# An antibody Fv against a WYL domain-containing protein

The target is a WYL domain-containing protein from Gemmatimonadaceae: MNIAICDAIRARRLLRFSYGGYERIVEPHYYGVNTAGHEAVSGWLVGGWSASEPEPGWRMFLVDAMSDVAATADSFEGPREGYNANDPHFVRVYCQLET

The starting Fv, with its heavy and light variable domains, is: VH: EVKLEESGGGLVQPGRSMKLSCVASGFTFSKVWMNWVRQSPEKGLEWIAQIFRGSPNDETYYSDSVKGRFTISRDDSKSSVYLQMKNLRSEDMGIYYCTWRNSSRANWGQGTSVTVSS VL: DVVMTQTPLSLPVSLGDQASISCRSSQSLQLSEGITLLHWYLQKPGQSPKLLIHRLSNRASGVPDRFSGSGSGTDFTLKISRVEAEDLGVYFCSQSVQIQVTFGGGTKLELK

The site combines target helix residue Ala11, loop residues Arg13 and Thr72 to Glu77, and strand residues Arg16, Ile25 and Val46. Initially, CDR-H1 and CDR-H2 cover target Ala11 and Arg13, CDR-H3 faces the acidic target residues Asp74 and Glu77, and CDR-L1 lies across the strands.

All complexes here are modelled, and all binding outcomes are predictions drawn from them rather than measurements. Residues are numbered sequentially along each chain. Each design is compared with its parent sequence, the best found up to that point.

## The rim of the interface

With heavy Ser103Pro, the Fv is predicted to bind less strongly. This CDR-H3 serine only grazes target Ser75, yet the proline variant has no reliable modelled pose. Proline restricts the backbone and removes its amide hydrogen, so the cost may lie in the shape of the loop.

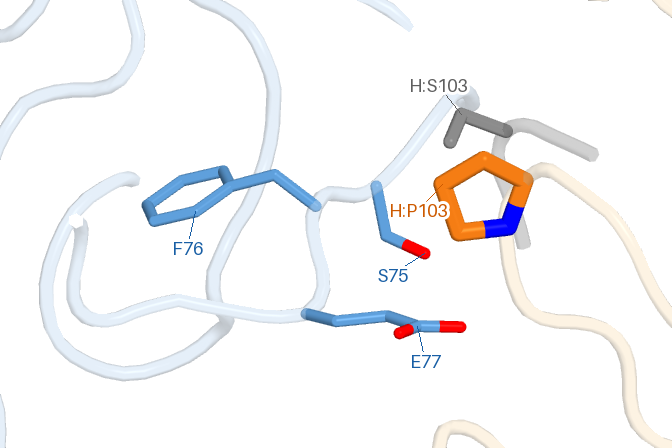
Heavy Ser103Pro near target Ser75, Phe76 and Glu77, with the old side chain gray, the new one orange and target residues blue. In every panel, a dashed line is a polar contact in that particular model; the discussion ignores those that don't recur across predictions.

The expected effect of light Glu33Lys on affinity is detrimental. The CDR-L1 glutamate makes marginal contact with target Glu53, and reversing its charge might seem helpful beside another acid. The lysine variant cannot be placed with confidence, however, and that faint contact does not explain the loss.

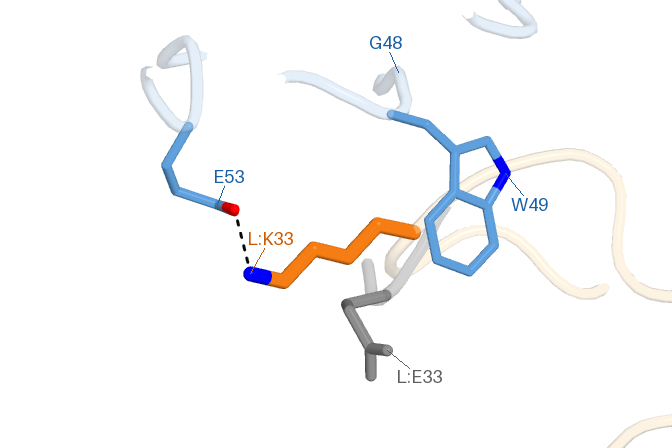
Light Glu33Lys beside target Gly48, Trp49 and Glu53.

## Around target Ala11, Arg13 and Asp74

Heavy Gln50Thr is a predicted loss for binding. The CDR-H2 glutamine hydrogen-bonds to target Arg13, whereas threonine leaves the pose uncertain. Threonine is also polar, but it is shorter and probably cannot span the same distance.

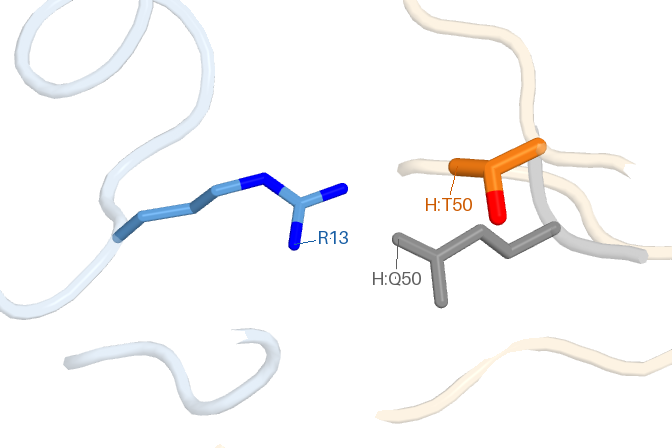
Heavy Gln50Thr with target Arg13.

In the models, heavy Phe52Trp appears to compromise binding. The CDR-H2 phenylalanine rests against target Ala11, and no dependable complex emerges with tryptophan. Both residues are aromatic, which suggests that the size and shape of the ring matter here.

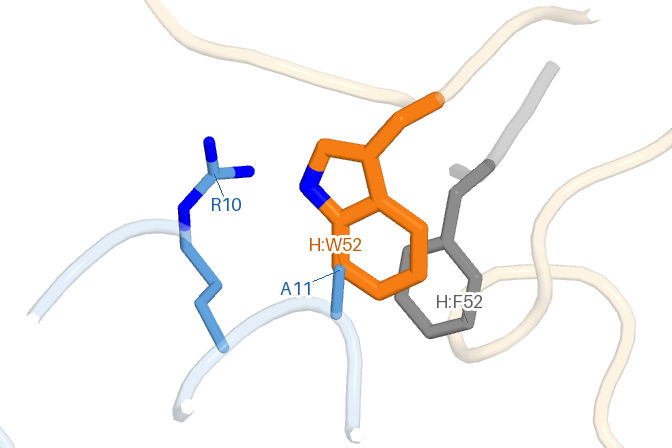
Heavy Phe52Trp next to target Arg10 and Ala11.

An Fv carrying heavy Arg101His is expected to bind far less strongly. The CDR-H3 arginine forms a salt bridge with target Asp74, while the histidine variant has no well-defined pose. Shorter and mostly uncharged at neutral pH, histidine is likely a poor partner for that carboxylate.

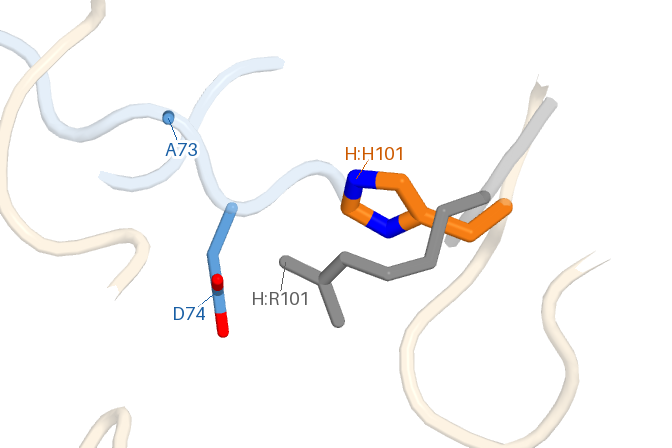
Heavy Arg101His laid onto the parent pose, with target Ala73 and Asp74.

For light His39Gly, the computed effect on affinity is unfavorable. This CDR-L1 histidine scarcely reaches target Asp74, but removing its side chain leaves the complex poorly determined. It may support neighboring binder residues, or glycine may loosen the backbone; the direct contact alone offers little explanation.

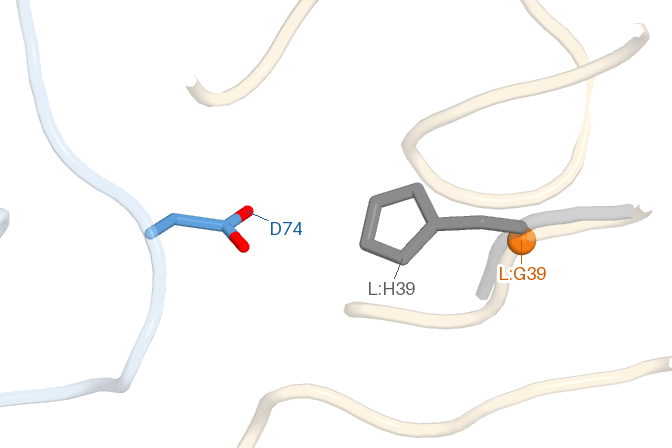
Light His39Gly near target Asp74.

## The CDR-L1 and CDR-H3 loops

Light Ile35His is modelled as a loss for binding. The CDR-L1 isoleucine sits against target Val46, and with histidine no convincing pose is found. A polar ring is plausibly a poorer match for valine than an aliphatic side chain is.

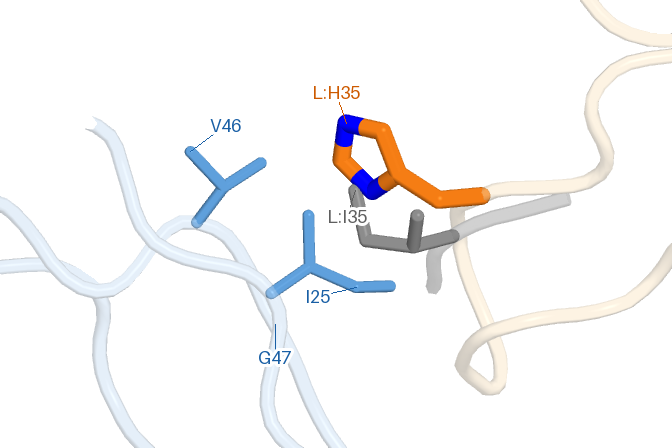
Light Ile35His with target Ile25, Val46 and Gly47.

By prediction, light Ile35Leu appears to boost binding. Leucine keeps the contact with target Val46 while other contacts adjust. Heavy Ser103 gains a hydrogen bond to target Glu77, light Arg55 gains one to the backbone of target Ser75, and heavy Glu59 packs against target Asp7. Light Leu31 loses its backbone hydrogen bond to target Trp49.

Moving the branch point while staying nonpolar may let the Fv seat itself better. This design becomes the parent sequence.

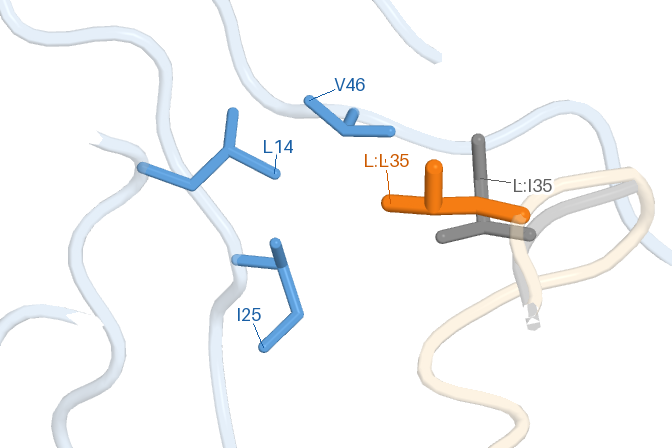
Light Ile35Leu with target Leu14, Ile25 and Val46, the old binder laid onto the new pose.

Adding light Ser32Asp is predicted to make binding much weaker. In the parent sequence, this CDR-L1 serine brushes target Val46, Gly47 and Trp49, while aspartate only skims target Tyr22. Light Leu35 gains packing against target Ile25, as does light Val97 against target Arg16. However, heavy Ser103 loses its hydrogen bond to target Glu77, and light Ser96 its packing against target Asp74. The added charge, with no evident partner, may draw the Fv away from these contacts.

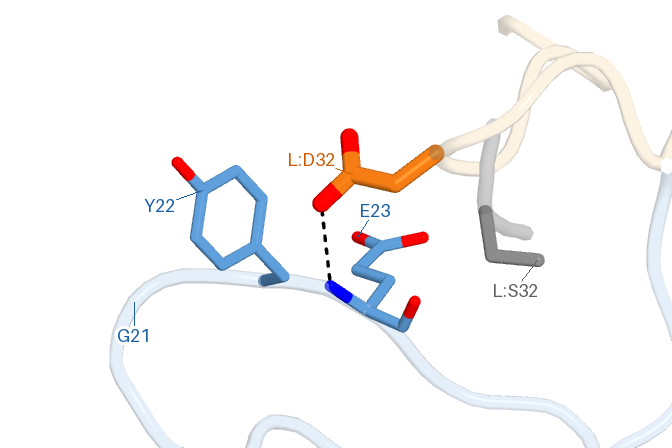
Light Ser32Asp with target Gly21, Tyr22 and Glu23, the old binder laid onto the new pose.

The modelled effect of heavy Ser103Tyr on affinity is strongly detrimental. The serine now hydrogen-bonds to target Glu77, and the tyrosine variant cannot be positioned reliably despite keeping a hydroxyl. Together with the proline result, this suggests that CDR-H3 needs a small, adaptable residue here.

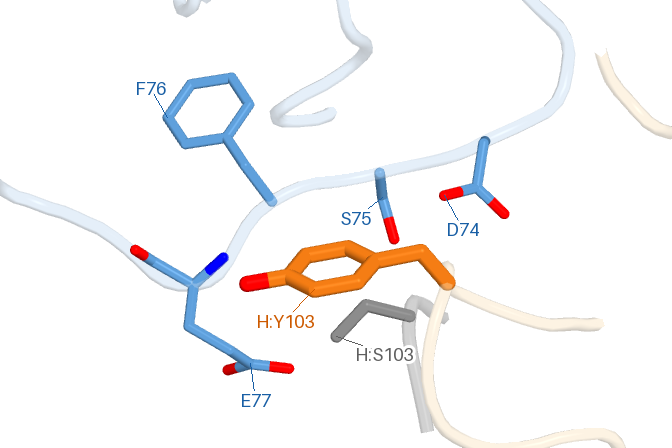
Heavy Ser103Tyr laid onto the parent pose, with target Asp74 through Glu77.

## Nonpolar contacts from both chains

Light Ile99Val is a computed loss for binding. The CDR-L3 isoleucine packs against target Arg13 and Ala71, whereas valine makes only glancing contact with these and target Ala73. One carbon fewer seems enough to loosen the fit.

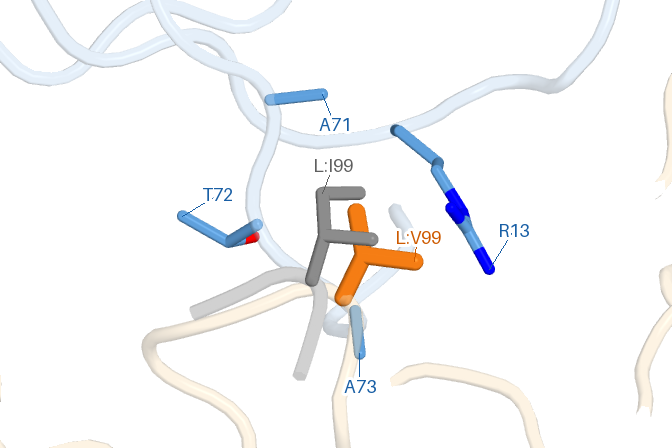
Light Ile99Val among target Arg13, Ala71, Thr72 and Ala73.

In the predictions, light Ile99Asp appears to compromise binding severely. Isoleucine's packing against target Arg13 and Ala71 gives way to an unresolved pose. Although aspartate could in principle pair with the arginine, both mutations at this position point to a need for sufficient nonpolar bulk.

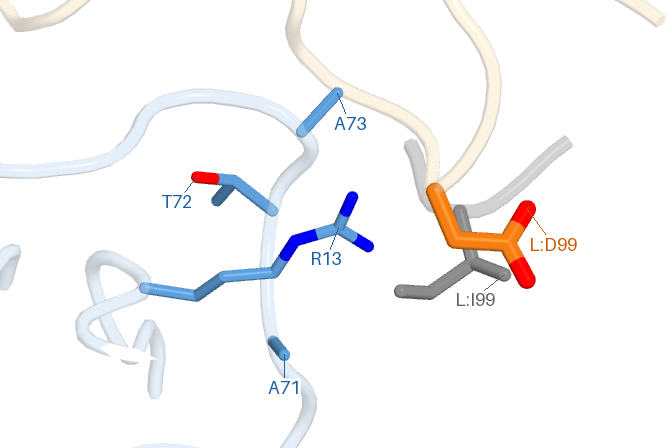
Light Ile99Asp beside target Arg13 and Ala71 through Ala73.

With light Leu37Asn, the Fv is expected to bind far more weakly. The CDR-L1 leucine lies against target Thr72 and Asp74, and asparagine yields no trustworthy complex. The two side chains are similarly shaped, so lost hydrophobic packing is the likely cause: even polar target residues offer carbon surfaces to cover.

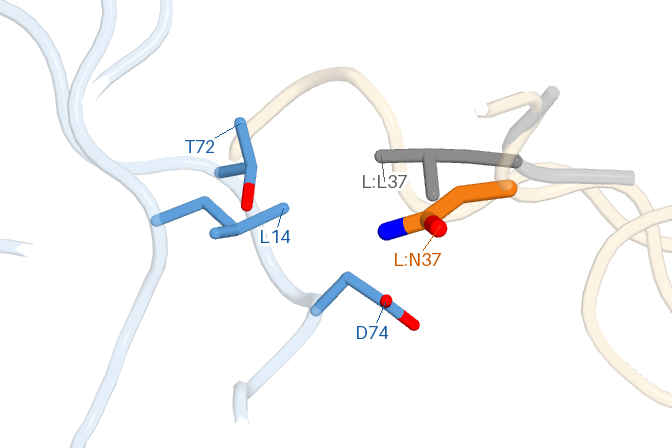
Light Leu37Asn laid onto the parent pose, with target Leu14, Thr72 and Asp74.

For heavy Phe52Asp, the predicted effect on affinity is highly detrimental. In the parent sequence, the CDR-H2 ring covers target Arg10 and Ala11, but the aspartate variant has no clear placement. A possible attraction to the arginine apparently cannot replace the ring's broad surface.

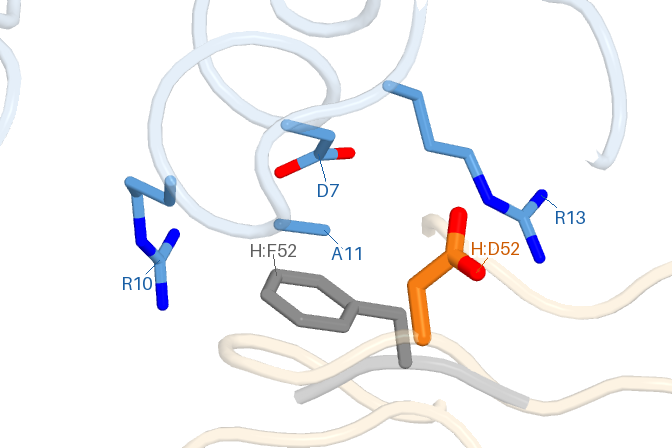
Heavy Phe52Asp laid onto the parent pose, with target Asp7, Arg10, Ala11 and Arg13.

Heavy Phe52Arg is a large predicted loss for binding. The ring against target Arg10 and Ala11 is again removed, and the pose again becomes uncertain. With both charges faring very badly and tryptophan also losing, this position seems to prefer a nonpolar side chain of phenylalanine's size.

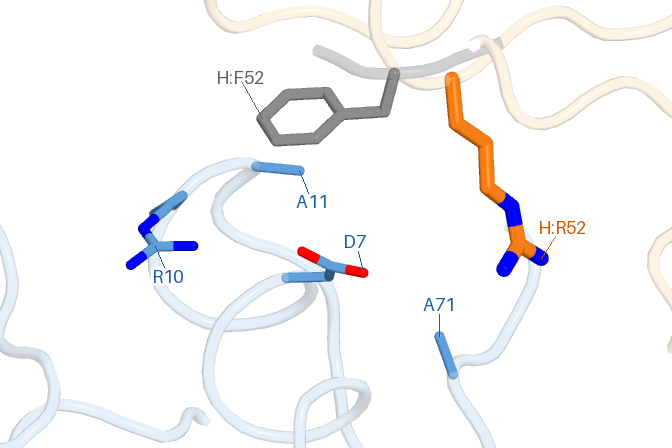
Heavy Phe52Arg near target Asp7, Arg10, Ala11 and Ala71.

## CDR-L3 beside target Arg16

As modelled, light Val97Trp appears to boost binding greatly. Valine only grazes target Arg16 and Ala71 through Ala73, whereas tryptophan packs against Arg16 and forms a backbone hydrogen bond with it. A broad indole ring is well suited to lying along an arginine side chain.

The pose also shifts. Heavy Thr28 gains backbone and side-chain hydrogen bonding to target Glu77, and heavy Lys31 packs against target Arg12. Heavy Phe52 leaves target Arg10, while heavy Glu59 leaves target Asp7, giving up packing but separating like charges. The benefit probably reflects this rearrangement as well as the new ring. The mutation is kept.

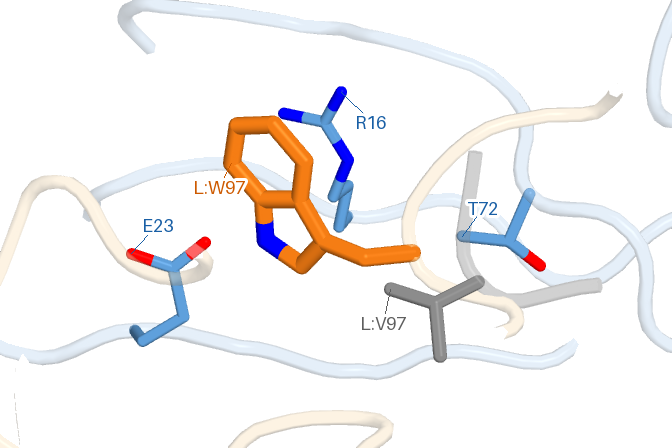
Light Val97Trp with target Arg16, Glu23 and Thr72.

## The interface as a whole

The best design, light Ile35Leu + light Val97Trp, is predicted to bind far better than the starting Fv and has a confidently modelled interface. Its sequence is: VH: EVKLEESGGGLVQPGRSMKLSCVASGFTFSKVWMNWVRQSPEKGLEWIAQIFRGSPNDETYYSDSVKGRFTISRDDSKSSVYLQMKNLRSEDMGIYYCTWRNSSRANWGQGTSVTVSS VL: DVVMTQTPLSLPVSLGDQASISCRSSQSLQLSEGLTLLHWYLQKPGQSPKLLIHRLSNRASGVPDRFSGSGSGTDFTLKISRVEAEDLGVYFCSQSWQIQVTFGGGTKLELK

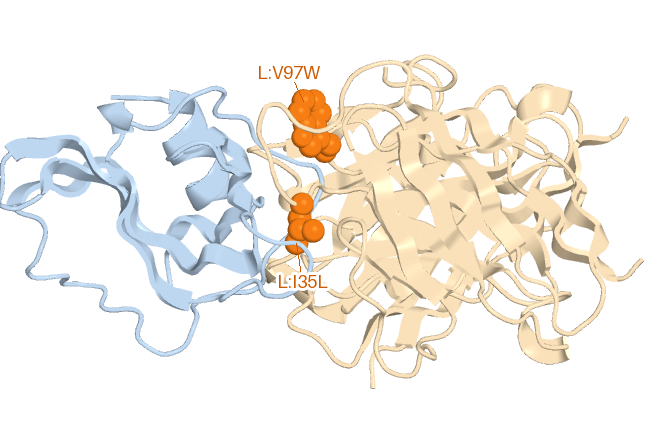
The final complex, with the target pale blue, the binder pale orange and the side chains of light Ile35Leu + light Val97Trp as orange spheres.

The predictions favor a binder that holds the target's acidic loop with well-placed polar groups. Heavy Arg101 supplies a long, positive side chain for target Asp74, light Ser96 hydrogen-bonds to target Ala73 and Asp74, and heavy Thr28 to target Glu77. Nearby, heavy Gln50 provides an amide that reaches target Arg13, and heavy Trp33 covers target Ala11 and Arg13. The roles of light Ser96, heavy Thr28 and heavy Trp33 rest on modelled contacts alone.

Around these, the predictions favor closely fitted nonpolar side chains: phenylalanine at heavy 52 for target Ala11, leucine at light 37 for target Ile25 and Thr72, isoleucine at light 99 for target Arg13 and Ala71, and tryptophan at light 97 for target Arg16. Leucine is the preferred residue tried at light 35, although it is not a main contact in the final pose. Small serines suit heavy 103 and light 32, and light Glu33 and His39 are best retained.

The predictions disfavor putting charged or polar groups in the packing positions, shortening side chains that reach the target, and placing proline or a bulky ring at heavy 103. A nearby opposite charge on the target is not, by itself, a reason to expect tighter binding.